# Mutating a minibinder against a putative restriction endonuclease

The target is a putative restriction endonuclease domain-containing protein from Caulobacteraceae, and the binder is a 70-residue miniprotein. All structures and binding effects here come from computation rather than measurement.

Target sequence, possibly a single domain: MTADEFLVWSQQQAESWEFVSGHPVLRHAGSTDLMTGATERHDRIVTNLIADLHQKLRRGPCRVKTADQATAMPTGNIRRPDVTIDCGPPNPDSLSTSVPTVLFEVLSPSTRLIDLVKKTEEYKTLESLKHIVLMEADVVKVMMWTRNAEGWSLEAFETIEAVLPLTGIGVDLSPADAYDGVTLAP

Starting design: GHYKLENADKVMKAFLRNLEELEEKGIDVDALPNEDLEERFESFMRIHLPDKSEEEIRRLARIIIKIFMR

Predicted starting complex, target first:
């Protein structure tokens, strides 16, 4: 199966799928009774991110996209980040992002360390990508990778009073807004 | 808390390769104590970020591993 055949095939599926090493893979283990995407914490953070960034990016060249828009990787994989900022020209018929500039992942408790690190290193192969934002769902913990001339810097933010400068798209992200209305673990 | 590690990508790539080697040997990296992961991360920081002091290296490794491991 090619990546293009996968994109068409995945449109016809009830479940959310990624393309990894030439094979379709369920994005959230869709055959189980419990999926990471089913938790209210995860859903609320994703909703807050989409709403806040949509408003801030109006009338500019960038758009907020849900996980229903795939991102084709230079590795040959196709991924579906929780939220993607696409700064490319609009293409209403496209099944994939054009210029993925910022990616957001809201982490699940089932995410293995090695899989997280692998996925993050894969995202860095996207030449257009300027930020990778990783967010815990249960506590205020945000990691941000930022591309610069020499490579990538990593920042960690542990308070709702923090401000994440998304310099690659000219807006700021506030954890207070992203975690608004989320019940956090003690 | 706000923490920043500039030029962290080489450290992270080396750390990933080490984790992959452990998994090839049948070691579950998610079961390793945080202190083991911290020491591994510190060793790669010494190699790739030679200008950082030992105190900075230990502090940053603890913070970064805590975030990844919760």
């Amino acid at each position: 199966m090619t990546a293009d055949e996968f994109l068409v095939w995945s449109q016809q599926q009830a479940e959310s799928w990624e393309f990894v090493s030439g094979h379709p893979v369920l994005r959230h283990a869709g055959s189980t009774d419990l999926m990471t995407g089913a938790t209210e914490r995860h859903d609320r953070i994703v909703t807050n991110l989409i709403a806040d960034l949509h408003q801030k990016l109006r009338r500019g060249p960038c758009r907020v996209k849900t996980a229903d828009q795939a991102t084709a990787m230079p590795t040959g994989n196709i991924r579906r980040p929780d939220v993607t900022i696409d700064c490319g020209p609009p293409n209403p018929d496209s099944l994939s992002t054009s210029v993925p500039t910022v990616l957001f992942e809201v982490l699940s408790p089932s995410t293995r360390l090695i899989d997280l690190v692998k996925k993050t290193e894969e995202y860095k192969t996207l030449e257009s990508l300027k930020h990778i934002v990783l967010m815990e769902a249960d506590v205020v913990k945000v990691m941000m990778w930022t591309r610069n001339a020499e490579g990538w810097s990593l920042e960690a933010f542990e308070t709702i009073e923090a401000v994440l400068p998304l310099t690659g798209i000219g807006v700021d992200l506030s954890p207070a807004d992203a975690y608004d209305g989320v019940t956090l673990a003690p | 808390g706000h923490y920043k590690l500039e030029n962290a990508d080489k450290v992270m790539k080396a750390f990933l390769r080490n984790l992959e080697e452990l998994e090839e040997k049948g070691i579950d990296v998610d079961a390793l104590p945080n202190e083991d992961l911290e020491e591994r991360f510190e060793s790669f920081m010494r190699i790739h970020l030679p200008d950082k002091s030992e105190e900075e290296i230990r502090r940053l490794a603890r913070i970064i591993i805590k975030i990844f491991m919760r």

The binder's opening strand pairs with a target strand, and backbone hydrogen bonds run from target W152 to E158. Its first helix lays M12, L16 and L19 against the target helix carrying L113, I114 and V117. Binder E23, D28 and D30 form salt bridges with target R112, while I67 and F68 in the third helix cover target M143. Throughout, residues numbered above 100 belong to the target.

## 1. L5M/I67L

Binder L5, in the strand, pairs its backbone with target L154, and I67 rests on M143. The L5M/I67L variant is expected to bind about as strongly as the start, which remains the working design. M5 keeps the pairing, which needs no particular side-chain atom. L67 trades M143 for K141, A156 and E158, apparently an even exchange.

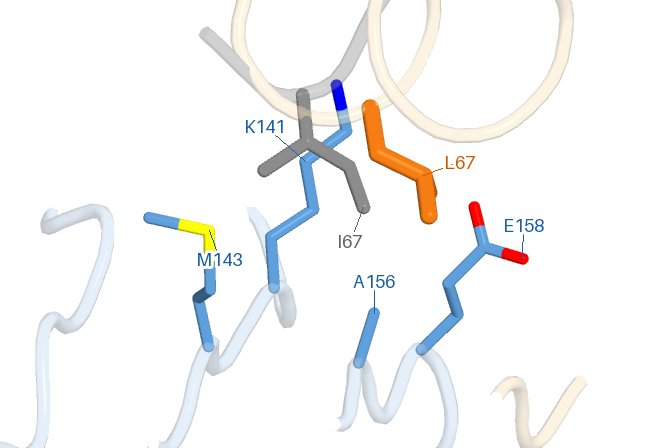
I67L with target K141, M143, A156 and E158, showing the old side chain in gray, the new in orange and target residues in blue. Throughout, dashed lines are the polar contacts of just the one model drawn; a bond that most other predictions lack is treated as absent in the text.

## 2. E6D

Binder E6, in the loop after the strand, only grazes target W152 and S153. Computed for E6D: essentially unaltered binding, so it is not kept. The shorter acid hydrogen-bonds to S153, while the D28 salt bridge to R112 disappears. Small gains and losses may cancel.

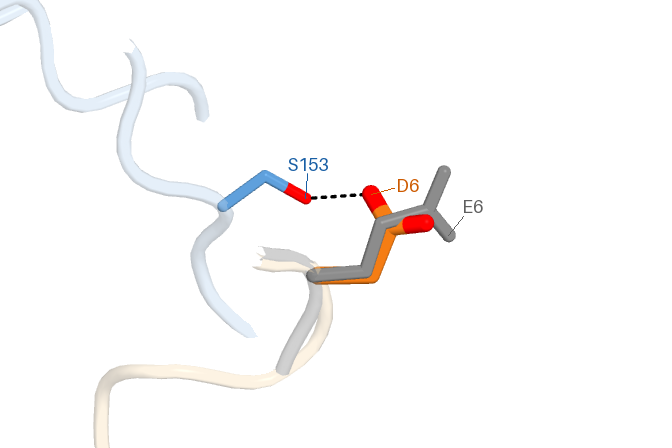
E6D beside target S153.

## 3. H2W/I67M

In the binder's strand, H2 hydrogen-bonds to target E155 and lies against it and F157; I67 touches M143. All told, the variant is predicted to bind much as before, and neither mutation is retained. W2 keeps the packing without the hydrogen bond, and M67 spreads over K141, V142 and M143, possibly compensating.

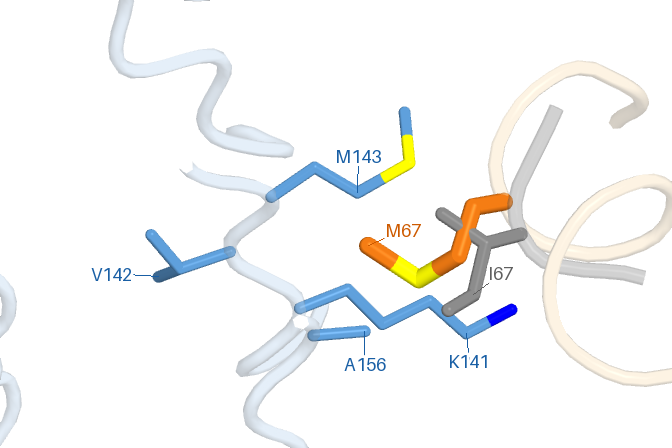
I67M with target K141, V142, M143 and A156.

## 4. D30V

Binder loop residue D30 forms a salt bridge with target R112 and a hydrogen bond to the L113 backbone. Introduced into the working design, D30V produces a predicted loss in binding and is dropped. Valine still touches R112 but can make neither polar interaction, and the D28 salt bridge goes too. The carboxylate likely anchors this loop at the start of the target helix.

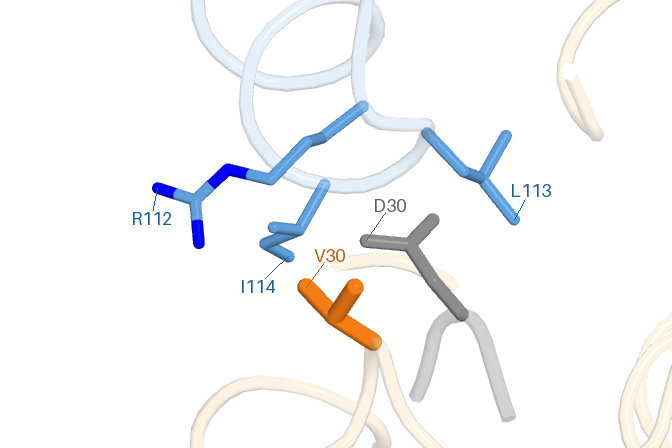
D30V beside target R112, L113 and I114.

## 5. D9N

Consider D9N, early in the binder's first helix, where aspartate touches target G151 and W152 and hydrogen-bonds to the W152 backbone. It hardly changes modelled binding and is set aside. N9 stays against W152 and bonds to K124 instead, so one polar contact seems to substitute for another.

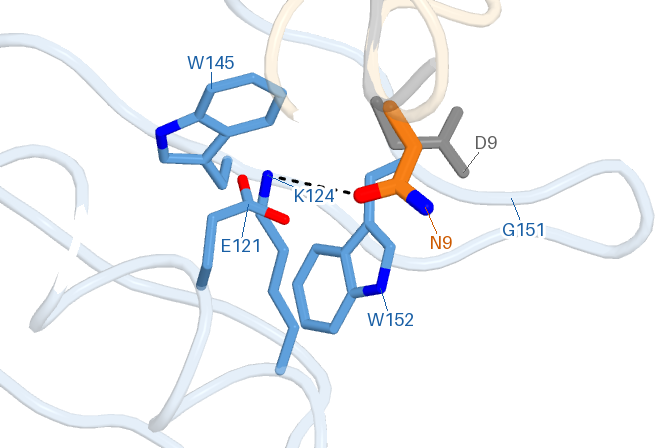
D9N with target K124, G151 and W152.

## 6. L16P/I64V

Binder L16, in the first helix, lies across target V117, K118 and E121; I64, in the third, touches L154. This variant is predicted to bind less strongly and is discarded. P16 reaches only V117, and V64 has no stable target contact. Proline may also strain the helix, since it lacks a backbone amide hydrogen, but either mutation could contribute.

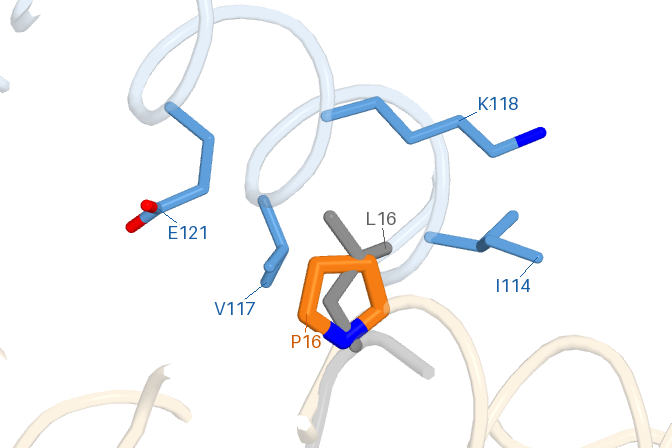
L16P facing target V117, K118 and E121.

## 7. L5W/L16R

Two binder leucines change: L5, paired with target L154, and L16, lying on V117, K118 and E121. Computed for L5W/L16R: weaker binding, so both leucines stay. W5 adds packing against L154 and A156, and R16 keeps the same neighbors, so the contacts do not explain the loss. A positive charge near V117 and K118, or tryptophan's bulk, might be responsible.

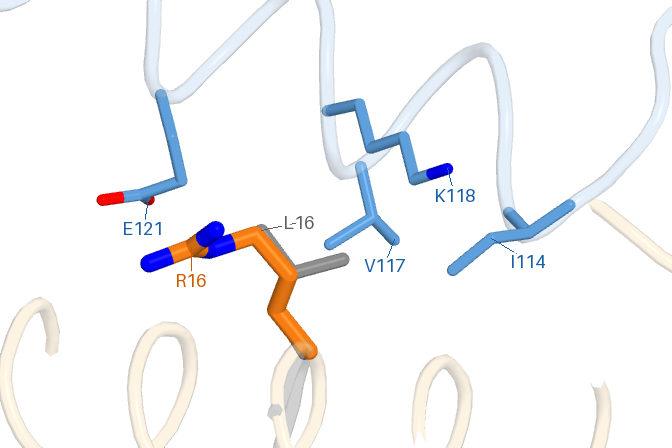
L16R with target I114, V117, K118 and E121.

## 8. L19K

Binder L19, in the first helix, sits against target L113 and I114. Overall, L19K is expected to bind about the same, and it is not adopted. K19 holds I114 but leaves L113, and small contacts rearrange elsewhere. Lysine's hydrocarbon stem may partly stand in for leucine.

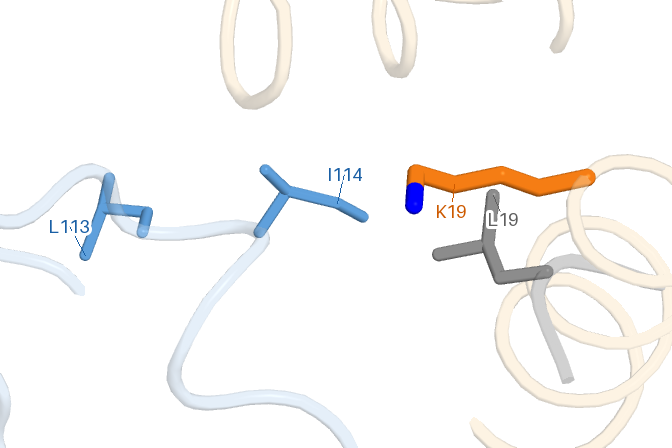
L19K beside target L113 and I114.

## 9. N7H

Binder N7, just before the first helix, shares a backbone hydrogen bond with target W152. Placed in the working design, N7H produces no clear change in predicted binding and is left out. H7 loses that bond and leans on E150, suggesting that this loop has some freedom.

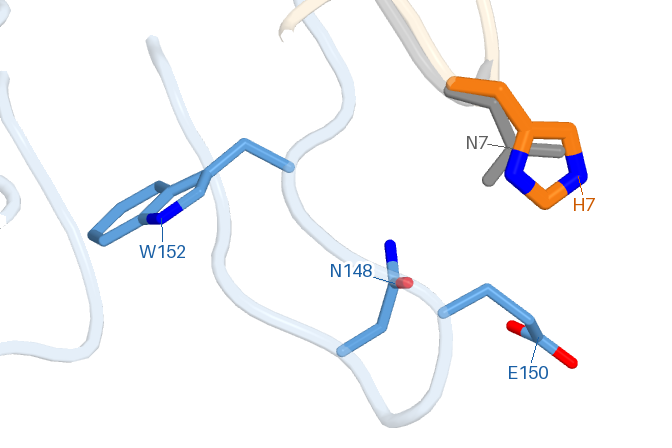
N7H near target N148, E150 and W152.

## 10. M12S/F68L

Next is M12S/F68L. Binder M12 touches target V117 and W145, while F68 contacts L113, L116, V117 and M143. The pair helps predicted binding and becomes the working design.

S12 stays against W145 and hydrogen-bonds to E121 and K124. L68 keeps its predecessor's partners except V117, which binder L19 now reaches. A small hydroxyl plausibly suits the charged rim of this hydrophobic patch, though the gain cannot be assigned to one mutation.

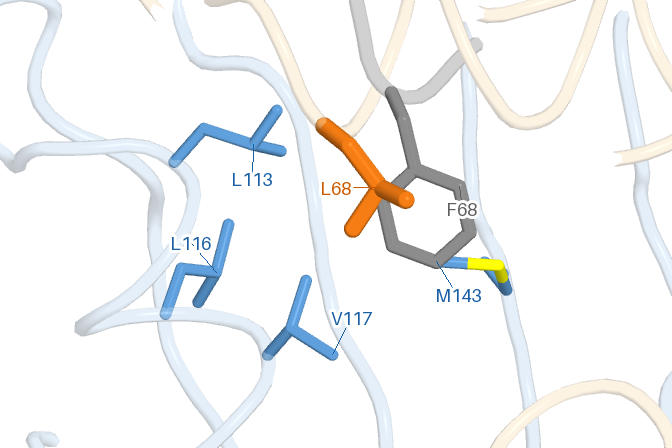
F68L among target L113, L116, V117 and M143.

## 11. L5I

Binder L5 still pairs with the backbone of target L154. The L5I variant is predicted to bind about as strongly as the M12S/F68L working design, which stands. Isoleucine suits strands and preserves the pairing, likely the main job of this position.

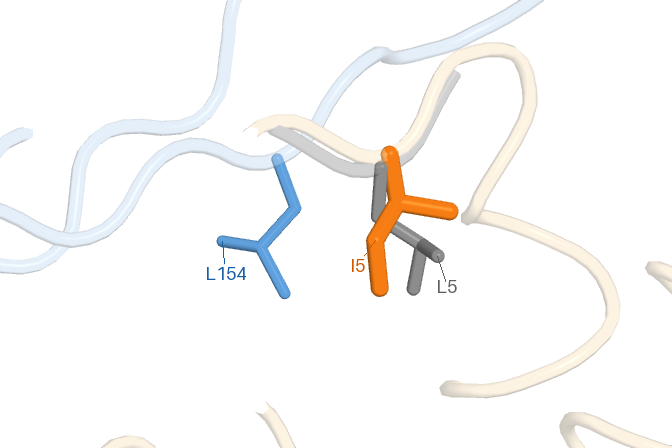
L5I beside target L154.

## 12. V29P

Binder V29, in the loop after the first helix, now touches target L113. Computed for V29P: tighter binding, so it joins M12S/F68L in the working design. P29 itself makes no lasting target contact. Elsewhere, binder F15 gains L113, Y3 gains E158 and D9 bonds to the W152 backbone, while a few other contacts lapse. Proline may act indirectly, stiffening the loop next to D30.

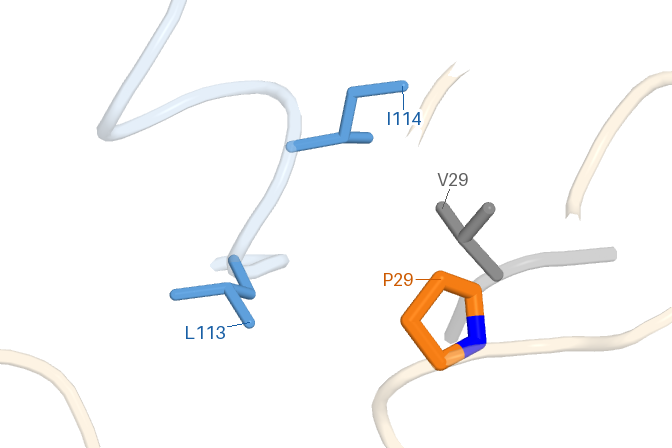
V29P near target L113 and I114.

## 13. Y3H/K4R

In the binder's strand, Y3 pairs with target A156 and rests against E158, while K4 touches E155. On balance, the variant is predicted to bind more weakly and is dropped. H3 keeps the pairing but loses E158, and R4 stays on E155. Binder K66 and I67 also lose their backbone hydrogen bonds to K141, so the cost may extend beyond the strand.

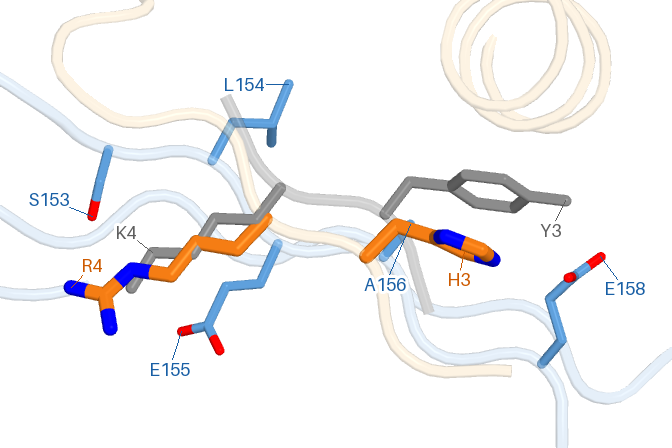
Y3H/K4R with target E155, A156 and E158.

## 14. H2Y

Binder H2 hydrogen-bonds to target E155 and lies against F157. Introduced into the working design, H2Y lowers predicted binding, so histidine stays. Y2 preserves both interactions, leaving no obvious local explanation. The larger ring may nudge the binder, as the Y3 contact with E158 and the hydrogen bonds from D9 to W152 and K66 to K141 disappear.

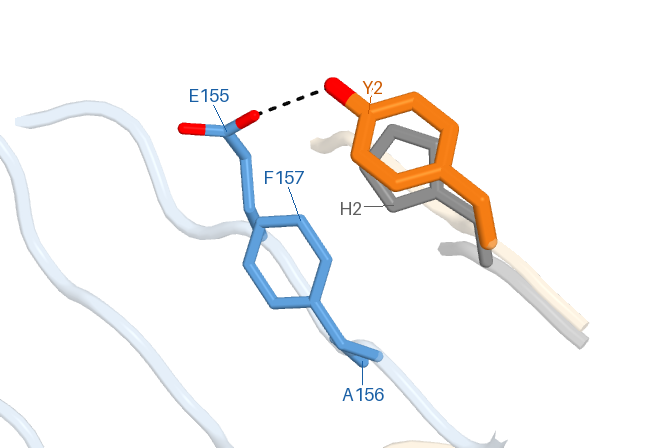
H2Y beside target E155, A156 and F157.

## 15. E6Q/I67K

Now take E6Q/I67K. Binder E6 skims target W152 and S153, while I67 nestles against L154 and A156 and bonds through its backbone to K141. The pair hurts predicted binding severely and is rejected.

Q6 remains peripheral, but K67 moves to E136, the binder shifts, and A8 and D9 lose their hydrogen bonds to W152. Since variants with leucine or methionine at 67 are tolerated, a charge in this hydrophobic site is the likelier cause, though it is not tested alone.

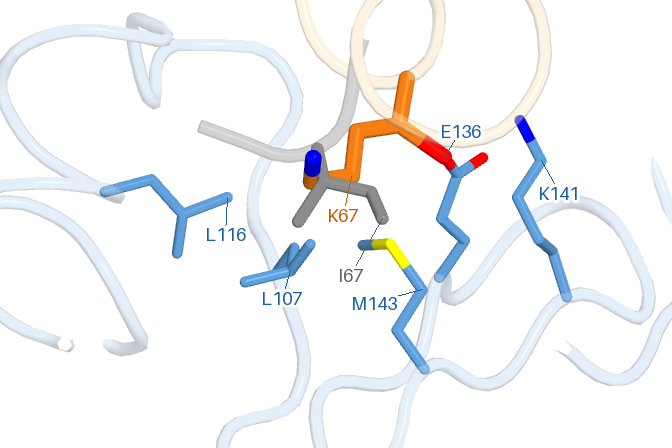
I67K with target E136, K141 and M143, the old binder laid onto the new pose.

## 16. H2Y/L68M

Binder H2 contacts target E155 and F157, and L68 now rests on L154. Taken together, these mutations are expected to weaken binding, and neither is kept. Y2 retains its partners, while M68 moves to L113 and L116. H2Y alone is already unfavorable, so it may account for the loss, with L68M offering no evident rescue.

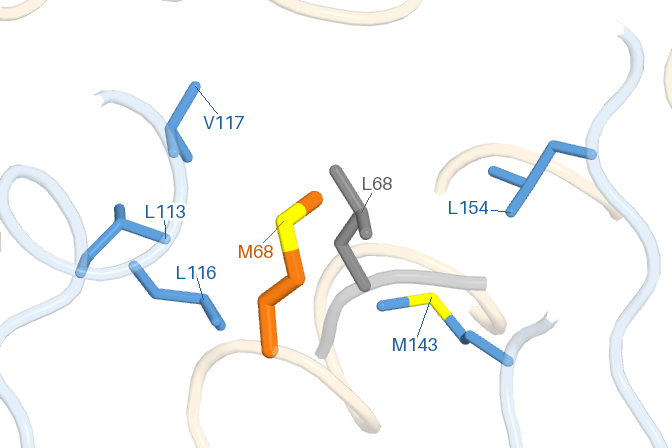
L68M among target L113, L116, M143 and L154.

## 17. K4R/S12M

Binder K4 touches target E155, and S12 hydrogen-bonds to E121 beside W145. In the working design, K4R/S12M produces a large loss in predicted binding and is discarded. R4 gains a salt bridge to E155, but M12 presses on V117, E121 and W145 without the hydrogen bond, and I67 and L68 leave L154. Together with variant 10, this points toward serine at 12, although K4R also appears in the unfavorable variant 13 and may share the blame.

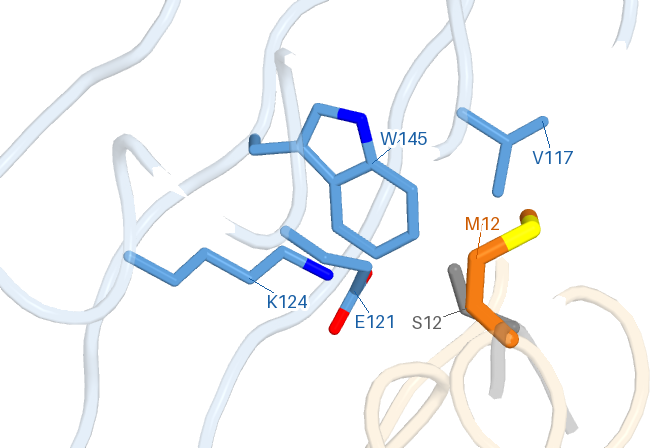
S12M with target V117, E121, K124 and W145.

## The resulting design

The best design is M12S/V29P/F68L. It is predicted to bind far better than the start, and its interface is modelled with confidence.

Final sequence: GHYKLENADKVSKAFLRNLEELEEKGIDPDALPNEDLEERFESFMRIHLPDKSEEEIRRLARIIIKILMR

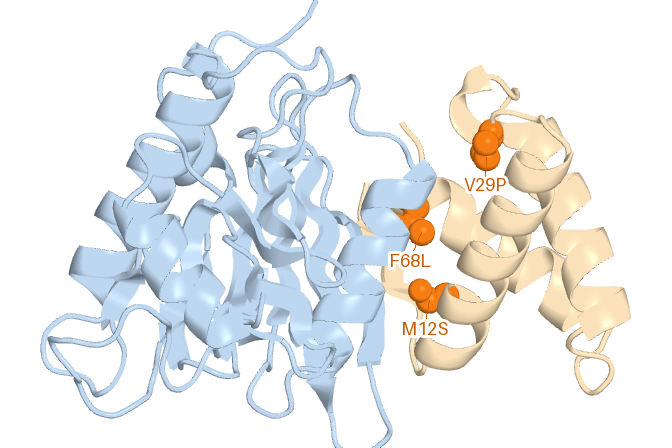
The final complex, with the target pale blue, the binder pale orange and the side chains of S12, P29 and L68 as orange spheres.

## What this target wants from a binder

The predictions favor a binder that pairs its backbone along target W152 to E158 and covers the neighboring hydrophobic surface. Binder F15, L16 and L19 lie over target L113, I114 and V117, while aliphatic side chains at 67 and 68 meet L154. At the rim, the models prefer aspartate at binder position 30 for the L113 backbone, and proline just before it. A small hydroxyl at 12, facing target E121, also looks favorable, though it is only ever changed alongside another position. Histidine at 2 and tyrosine at 3 are worth retaining, while binder positions 5, 6, 7, 9 and 19 each accept a single substitution with little effect.

The predictions disfavor valine at 30 and tyrosine at 2. With less certainty, because the mutations come in pairs, they also argue against proline or arginine at 16, a return to methionine at 12, and lysine at 67.